Designing a minibinder against Replication protein A from Striga asiatica

The target is the 70 kDa DNA-binding subunit of Replication protein A from Striga asiatica, possibly just one domain of it.

Target sequence: MARFFGTLADVNRATQPFLTLRVVCILESNFELQSNNNIQILFHDEHGSRINAIIRSPSVGLYQDVFKLGKVYVIHNYNVEFNNQRINTTGNRWMLVLNSRTKIYSRAMETFHQH

Starting binder, 73 residues: SLDREIARAYARNAGRPDLNLEARVGSLQQFGDSAKSPADRAIVRRLARELSAEPLTEPQRRALRELRREFMQ

Here is the predicted structure of the unmutated complex.
Amino acid sequence: MARFFGTLADVNRATQPFLTLRVVCILESNFELQSNNNIQILFHDEHGSRINAIIRSPSVGLYQDVFKLGKVYVIHNYNVEFNNQRINTTGNRWMLVLNSRTKIYSRAMETFHQH
Amino acid sequence: SLDREIARAYARNAGRPDLNLEARVGSLQQFGDSAKSPADRAIVRRLARELSAEPLTEPQRRALRELRREFMQ
């Protein structure tokens, strides 16, 4: 299968390129009595476009301490869903869904110089 | 390196008894995908053996059998 890299502008339910993304924020839901714990990650790409990613139960534990604030990753084999979140600060209609098959690699932060 | 940190996080999560078995098995599969050195391969073997003693679902049991087969040679 041919691999291709893209940006967040390329993402939709039909097209899921390898993405190079920087972690802007990580939000974890850790309420002990809730059955629906998750991890949410705000990413941006090299063009400054933003997207939220979600990790749902039962995969939350798989991703404990995996993503680090400010670091850059290549991510592939994720799913895409319409972003139905009540508060959507990204402006992106899509949301990434990470699962047990998602692959994550490091990338040098020098490619993501902030203005 | 950050790739080593990611791999170590997966290995650590696979060995955490406070996490559910789906997360632990999934973490081990992810660690296994990058485990090349003899030391890392030994970690996969140890964790797969440890997890095999748990009350697993059939898909989880199958995943561990595949890991054990791949890394026990």
């Amino acid at each position: 299968m041919a691999r291709f890299f893209g940006t967040l502008a390329d993402v939709n339910r039909a097209t899921q390129p390898f993405l190079t993304l920087r972690v802007v924020c990580i939000l974890e839901s850790n309420f002990e009595l809730q059955s629906n714990n998750n991890i949410q990650i705000l990413f941006h790409d090299e063009h400054g476009s933003r997207i939220n990613a979600i990790i749902r139960s039962p995969s939350v534990g798989l991703y404990q301490d995996v993503f680090k604030l400010g670091k850059v990753y290549v991510i592939h084999n994720y799913n895409v869903e319409f972003n139905n979140q009540r508060i959507n600060t990204t402006g992106n209609r899509w949301m990434l869904v990470l699962n047990s098959r998602t692959k994550i690699y490091s990338r040098a932060m020098e490619t993501f110089h902030q203005h | 390196s950050l790739d080593r940190e990611i791999a170590r996080a997966y290995a650590r999560n696979a060995g955490r008894p406070d996490l559910n078995l789906e997360a632990r098995v999934g973490s081990l599969q992810q660690f296994g995908d990058s485990a090349k050195s003899p030391a890392d391969r030994a970690i996969v073997r140890r964790l797969a053996r440890e997890l095999s003693a748990e009350p697993l679902t059939e898909p989880q049991r199958r995943a561990l059998r595949e890991l054990r087969r791949e890394f026990m040679q």

The site combines a short helical stretch and adjoining loops, around target P58 to V66, with strand residues Y73, K103 and S106. The binder faces it with its first two helices and nearby loops. All structures and outcomes here are computed, not measured. Each trial modifies the incumbent, the best design so far, and is compared with it.

1. Q: What do the binder loop substitutions L19M and N20S do together? A: They are predicted to be severely damaging. L19 rests against target G61 and N20 grazes target P58, but the variant has no reliable binding arrangement, so neither substitution can be singled out. The starting design stays.

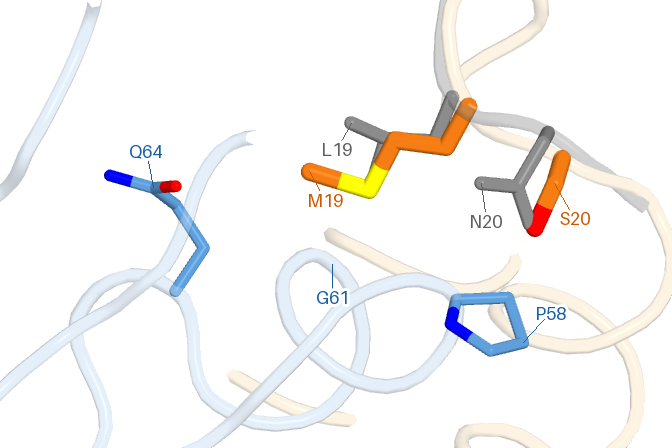
L19M and N20S beside target P58, G61 and Q64, with old side chains gray, new ones orange and target residues blue. These views use one predicted model apiece and draw its polar contacts as dashes; the text counts only contacts that most of the models share.

2. Q: How do L2N and D3L, in the binder's N-terminal loop, fare? A: Heavy damage is predicted. L2 lies against target K71 and S106, while D3 hydrogen-bonds to S106, including its backbone. The variant's placement is uncertain, perhaps partly because leucine's side chain cannot form those bonds.

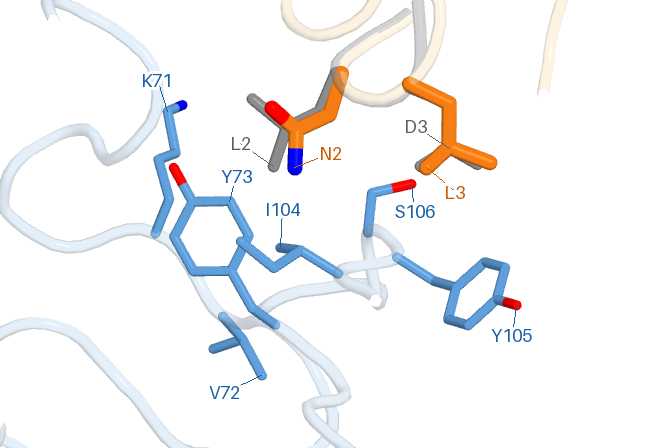
L2N and D3L, overlaid on the earlier pose, with target K71, Y73 and S106.

3. Q: What follows from A23N and S27V in the binder's second helix? A: The pair is predicted to be very damaging. A23 sits against target G61, and S27 brushes G61 and L62. No dependable complex emerges; bulkier side chains may crowd this close approach.

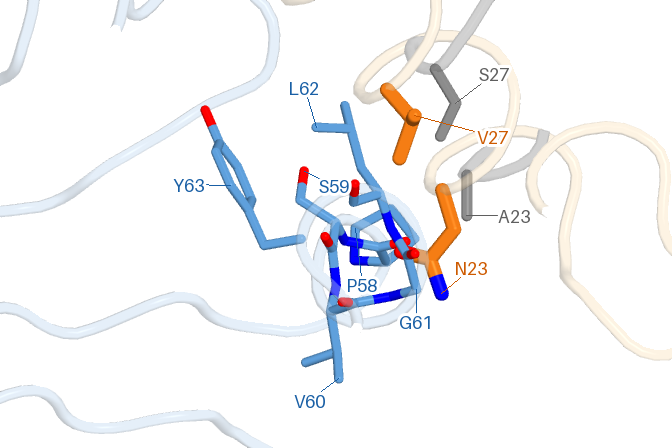
A23N and S27V, overlaid on the earlier pose, with target P58 through Y63.

4. Q: What about N13H in the first helix with S27E in the second? A: This is predicted to be strongly damaging. N13's amide hydrogen-bonds to the backbone of target G61, L62 and Q64, a pattern histidine may not reproduce. Glutamate also brings charge near target L62. With no trustworthy arrangement, either could be responsible.

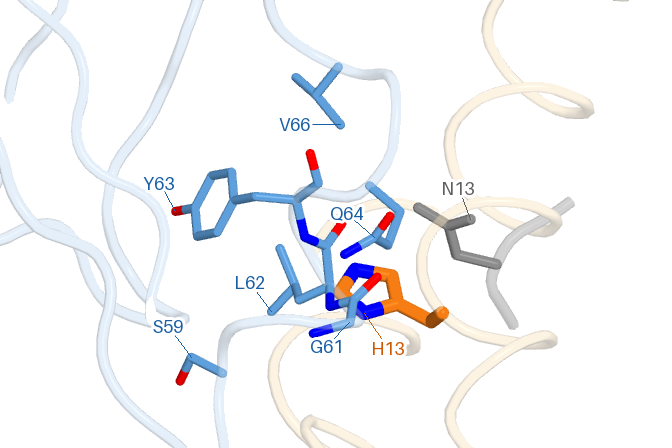
N13H, overlaid on the earlier pose, with target G61, L62 and Q64.

5. Q: How does L2N fare alongside D33L in the second helix? A: The combination is predicted to be highly damaging, and the binder's position becomes unclear. Leucine cannot keep D33's salt bridge with target K103, while asparagine offers less nonpolar surface to target K71. Their effects are not separated.

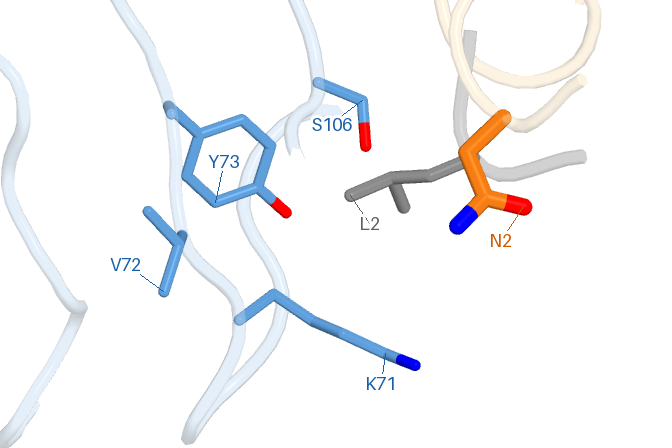
L2N near target K71, V72, Y73 and S106.

6. Q: And D33L with G26A, also in the second helix? A: Severe damage is again predicted, with no settled complex. G26 only skims target L62, and alanine adds a methyl group there. The lost salt bridge to target K103 is a plausible cause, although D33L is never tested alone.

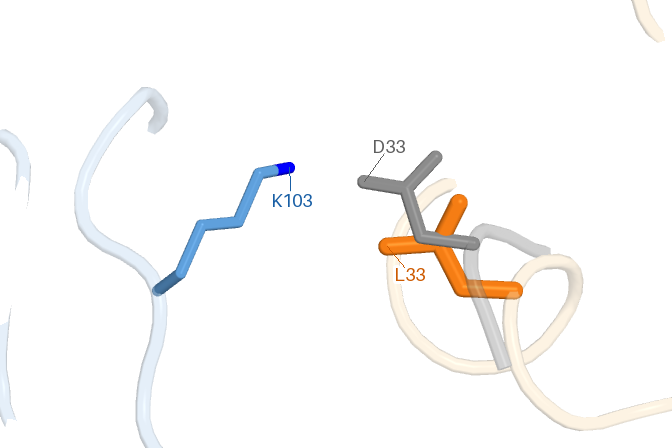
D33L near target K103.

7. Q: What does L19H do by itself? A: It is predicted to be very damaging. A polar ring replaces the leucine touching target G61, and the variant cannot be reliably placed, leaving no new contacts to explain the loss.

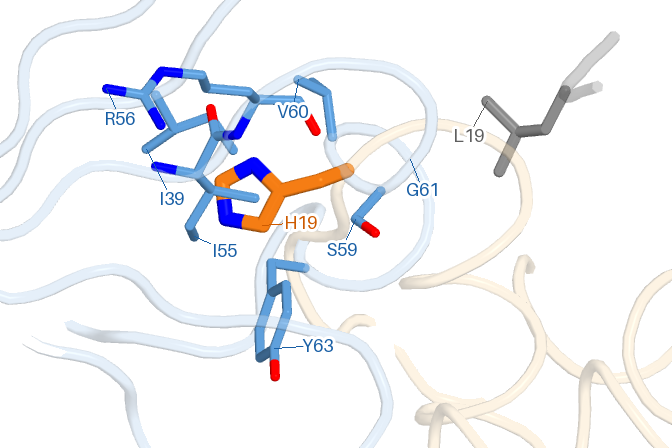
L19H, overlaid on the earlier pose, with target residues including S59, V60 and G61.

8. Q: What does L2Q do by itself? A: It too is predicted to be strongly damaging, with no credible docking. Losing leucine's contact with target K71 and S106 may matter in this background. The starting design remains the incumbent.

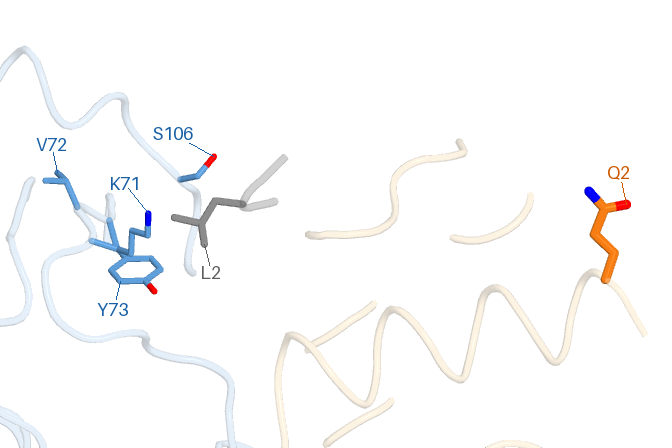
L2Q, overlaid on the earlier pose, with target K71, V72, Y73 and S106.

9. Q: What happens when L19H is combined with S27A? A: The pair is predicted to be advantageous, and both are carried forward. H19 keeps the contact with target G61, hydrogen-bonds to its backbone and reaches target Q64, which binder N13 now also leans against. A27 lightly touches target L62. Since L19H alone fares badly, S27A makes the difference here, perhaps because a methyl suits leucine better than a hydroxyl does. Whether S27A would suffice alone is untested.

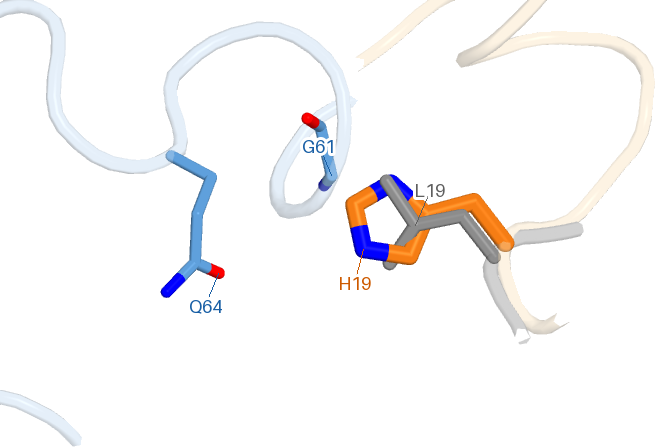
L19H beside target G61 and Q64.

10. Q: What does A27E do to this incumbent? A: It is predicted to be severely damaging, and A27 stays. No reliable complex results. A long, charged side chain probably fits poorly beside nonpolar target L62, consistent with trial 4.

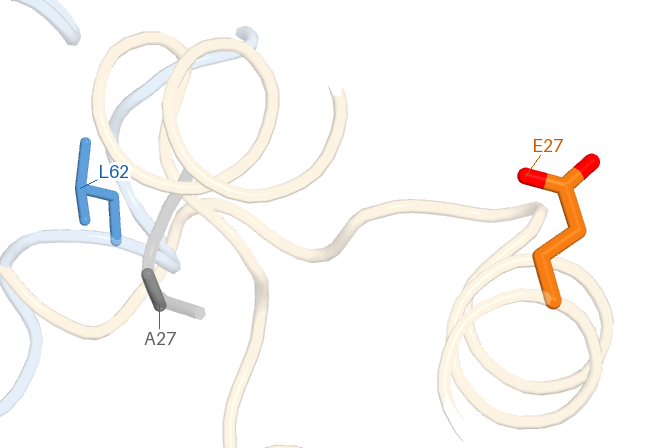
A27E, overlaid on the earlier pose, with target L62.

11. Q: How does L2Q fare together with N20T? A: The pair is predicted to be advantageous and joins the incumbent. Q2 trades leucine's closer contact with target S106 for glancing ones with S106, R107 and A108. T20 keeps the hydrogen bond that N20 makes to target P58's backbone in the preceding incumbent. These contacts do not explain the gain, but the contrast with trial 8 suggests that surrounding residues matter.

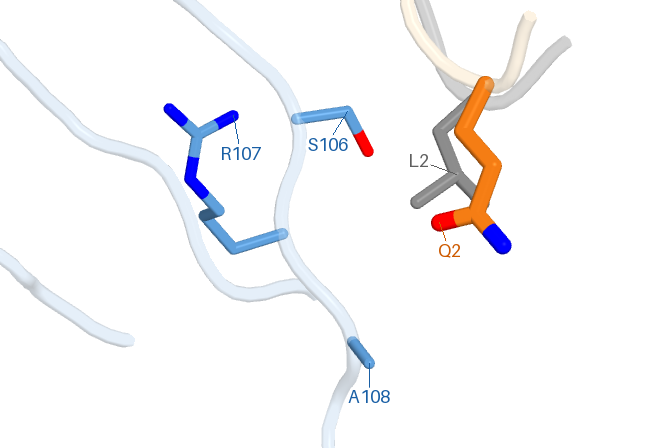
L2Q beside target S106, R107 and A108.

12. Q: What does E54Q, in a later binder loop, do? A: It is predicted to be advantageous and is kept. The substitution removes a negative charge, but neither residue touches the target consistently, so contacts leave the improvement unexplained.

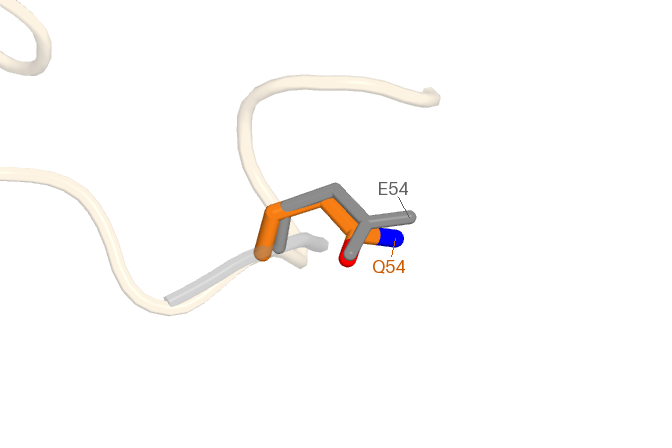
E54Q, with no target residue close enough to be drawn.

13. Q: What about the loop substitutions D3E and D18G? A: They are predicted to be heavily damaging, leaving the binder's placement unresolved, and are dropped. Glutamate's extra length may disturb D3's hydrogen bond to target S106. D18 has no lasting target contact, but glycine could loosen its loop.

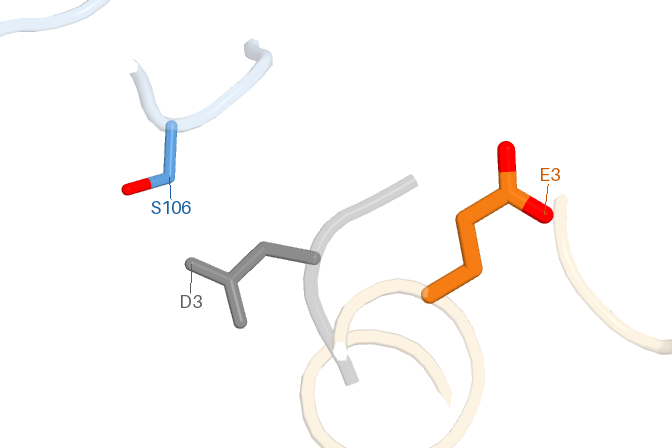
D3E, overlaid on the earlier pose, with target S106.

14. Q: What does the reversion Q2L do? A: It is predicted to be tolerated, with essentially no change, so Q2 stays. Glutamine has no persistent contact in this incumbent, whereas leucine meets target K71, Y73 and S106. Binder H19 regains a hydrogen bond to target G61's backbone, while binder A23 loses contact with target S59. Position 2 appears to matter little here, hinting that N20T drives the gain in trial 11.

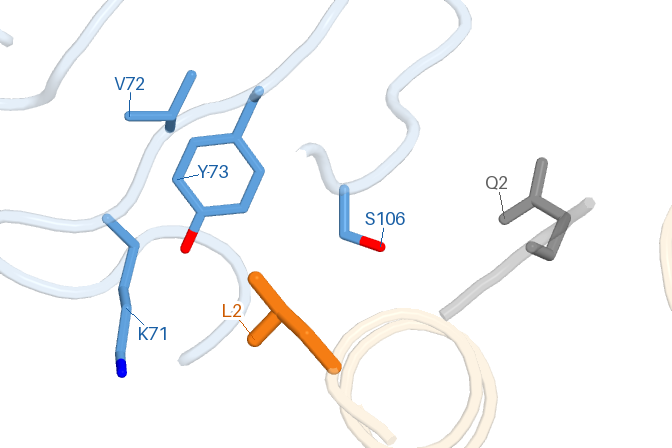
Q2L, with the old binder overlaid on the new pose, near target K71, Y73 and S106.

15. Q: How do D3P and the second-helix substitution Q30E fare? A: Major damage is predicted, with no convincing complex. Proline cannot replace D3's hydrogen bond to target S106. Q30 hydrogen-bonds to target K103 and the backbone of S100 and T102, and glutamate lacks its amide donor. Either loss could account for the result.

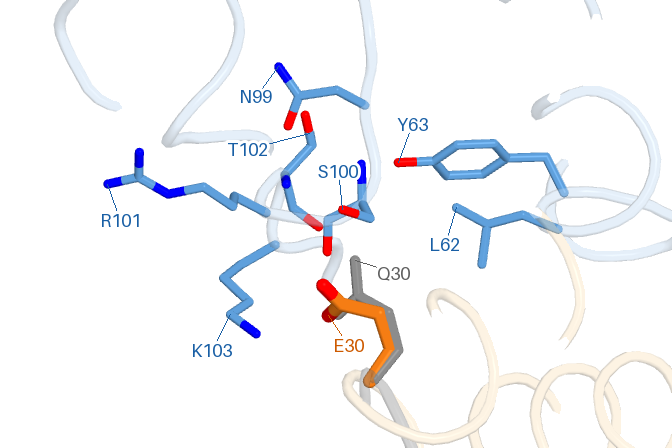
Q30E, overlaid on the earlier pose, with target residues including S100, T102 and K103.

16. Q: What does Q73N at the binder's C-terminus do? A: It is predicted to be tolerated, bringing no appreciable change, and is not kept. Neither amide stays in contact with the target.

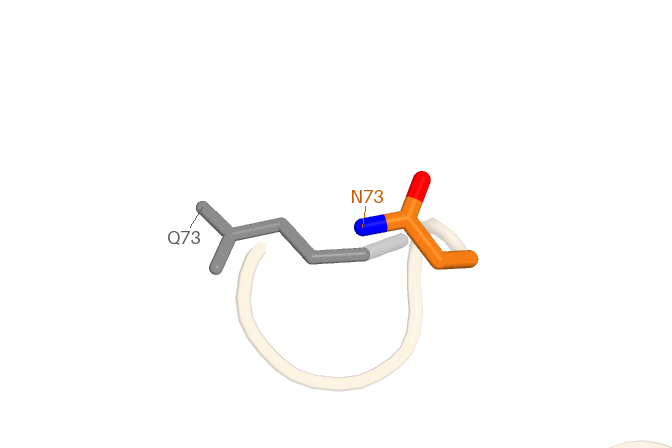
Q73N, with no target residue close enough to be drawn.

The best design is the incumbent from trial 12, carrying L2Q, L19H, N20T, S27A and E54Q. It is predicted to be far better than the start, with a confidently modelled interface.

Final sequence: SQDREIARAYARNAGRPDHTLEARVGALQQFGDSAKSPADRAIVRRLARELSAQPLTEPQRRALRELRREFMQ

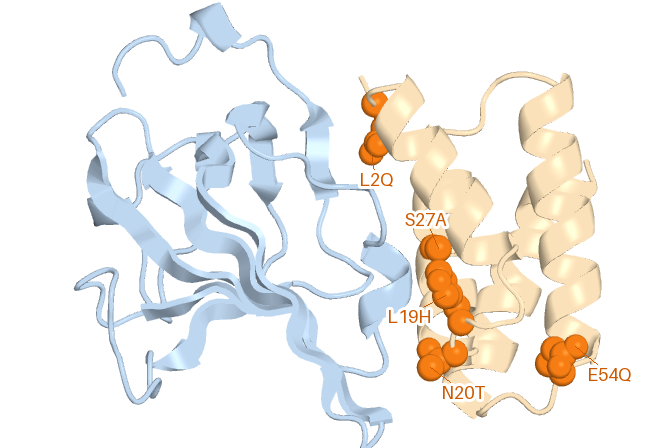
The final complex, with target pale blue, binder pale orange and side chains that differ from the start as orange spheres.

The predictions favor a binder that fits closely around the target's short helix. Small side chains suit binder A23, against target S59, G61 and L62, and binder A27, against L62. Binder Y10 covers target L62 and V66, and binder I6 meets target Y73, though neither is varied here. With A27 present, the binder loop accommodates H19 against target G61 and Q64, now hydrogen-bonded to Q64, and T20 against target P58, hydrogen-bonded to its backbone.

They also favor keeping the polar anchors: binder amides N13 and Q30 for the target backbone around G61 and S100, binder D3 for target S106, and binder D33 for target K103. Every variant altering one fares much worse, though always alongside a second substitution. Avoid glutamate at binder position 27, be wary of extra bulk at 23 and 27, and judge substitutions at 2 and 19 in context, since their predicted effects depend on the rest of the binder.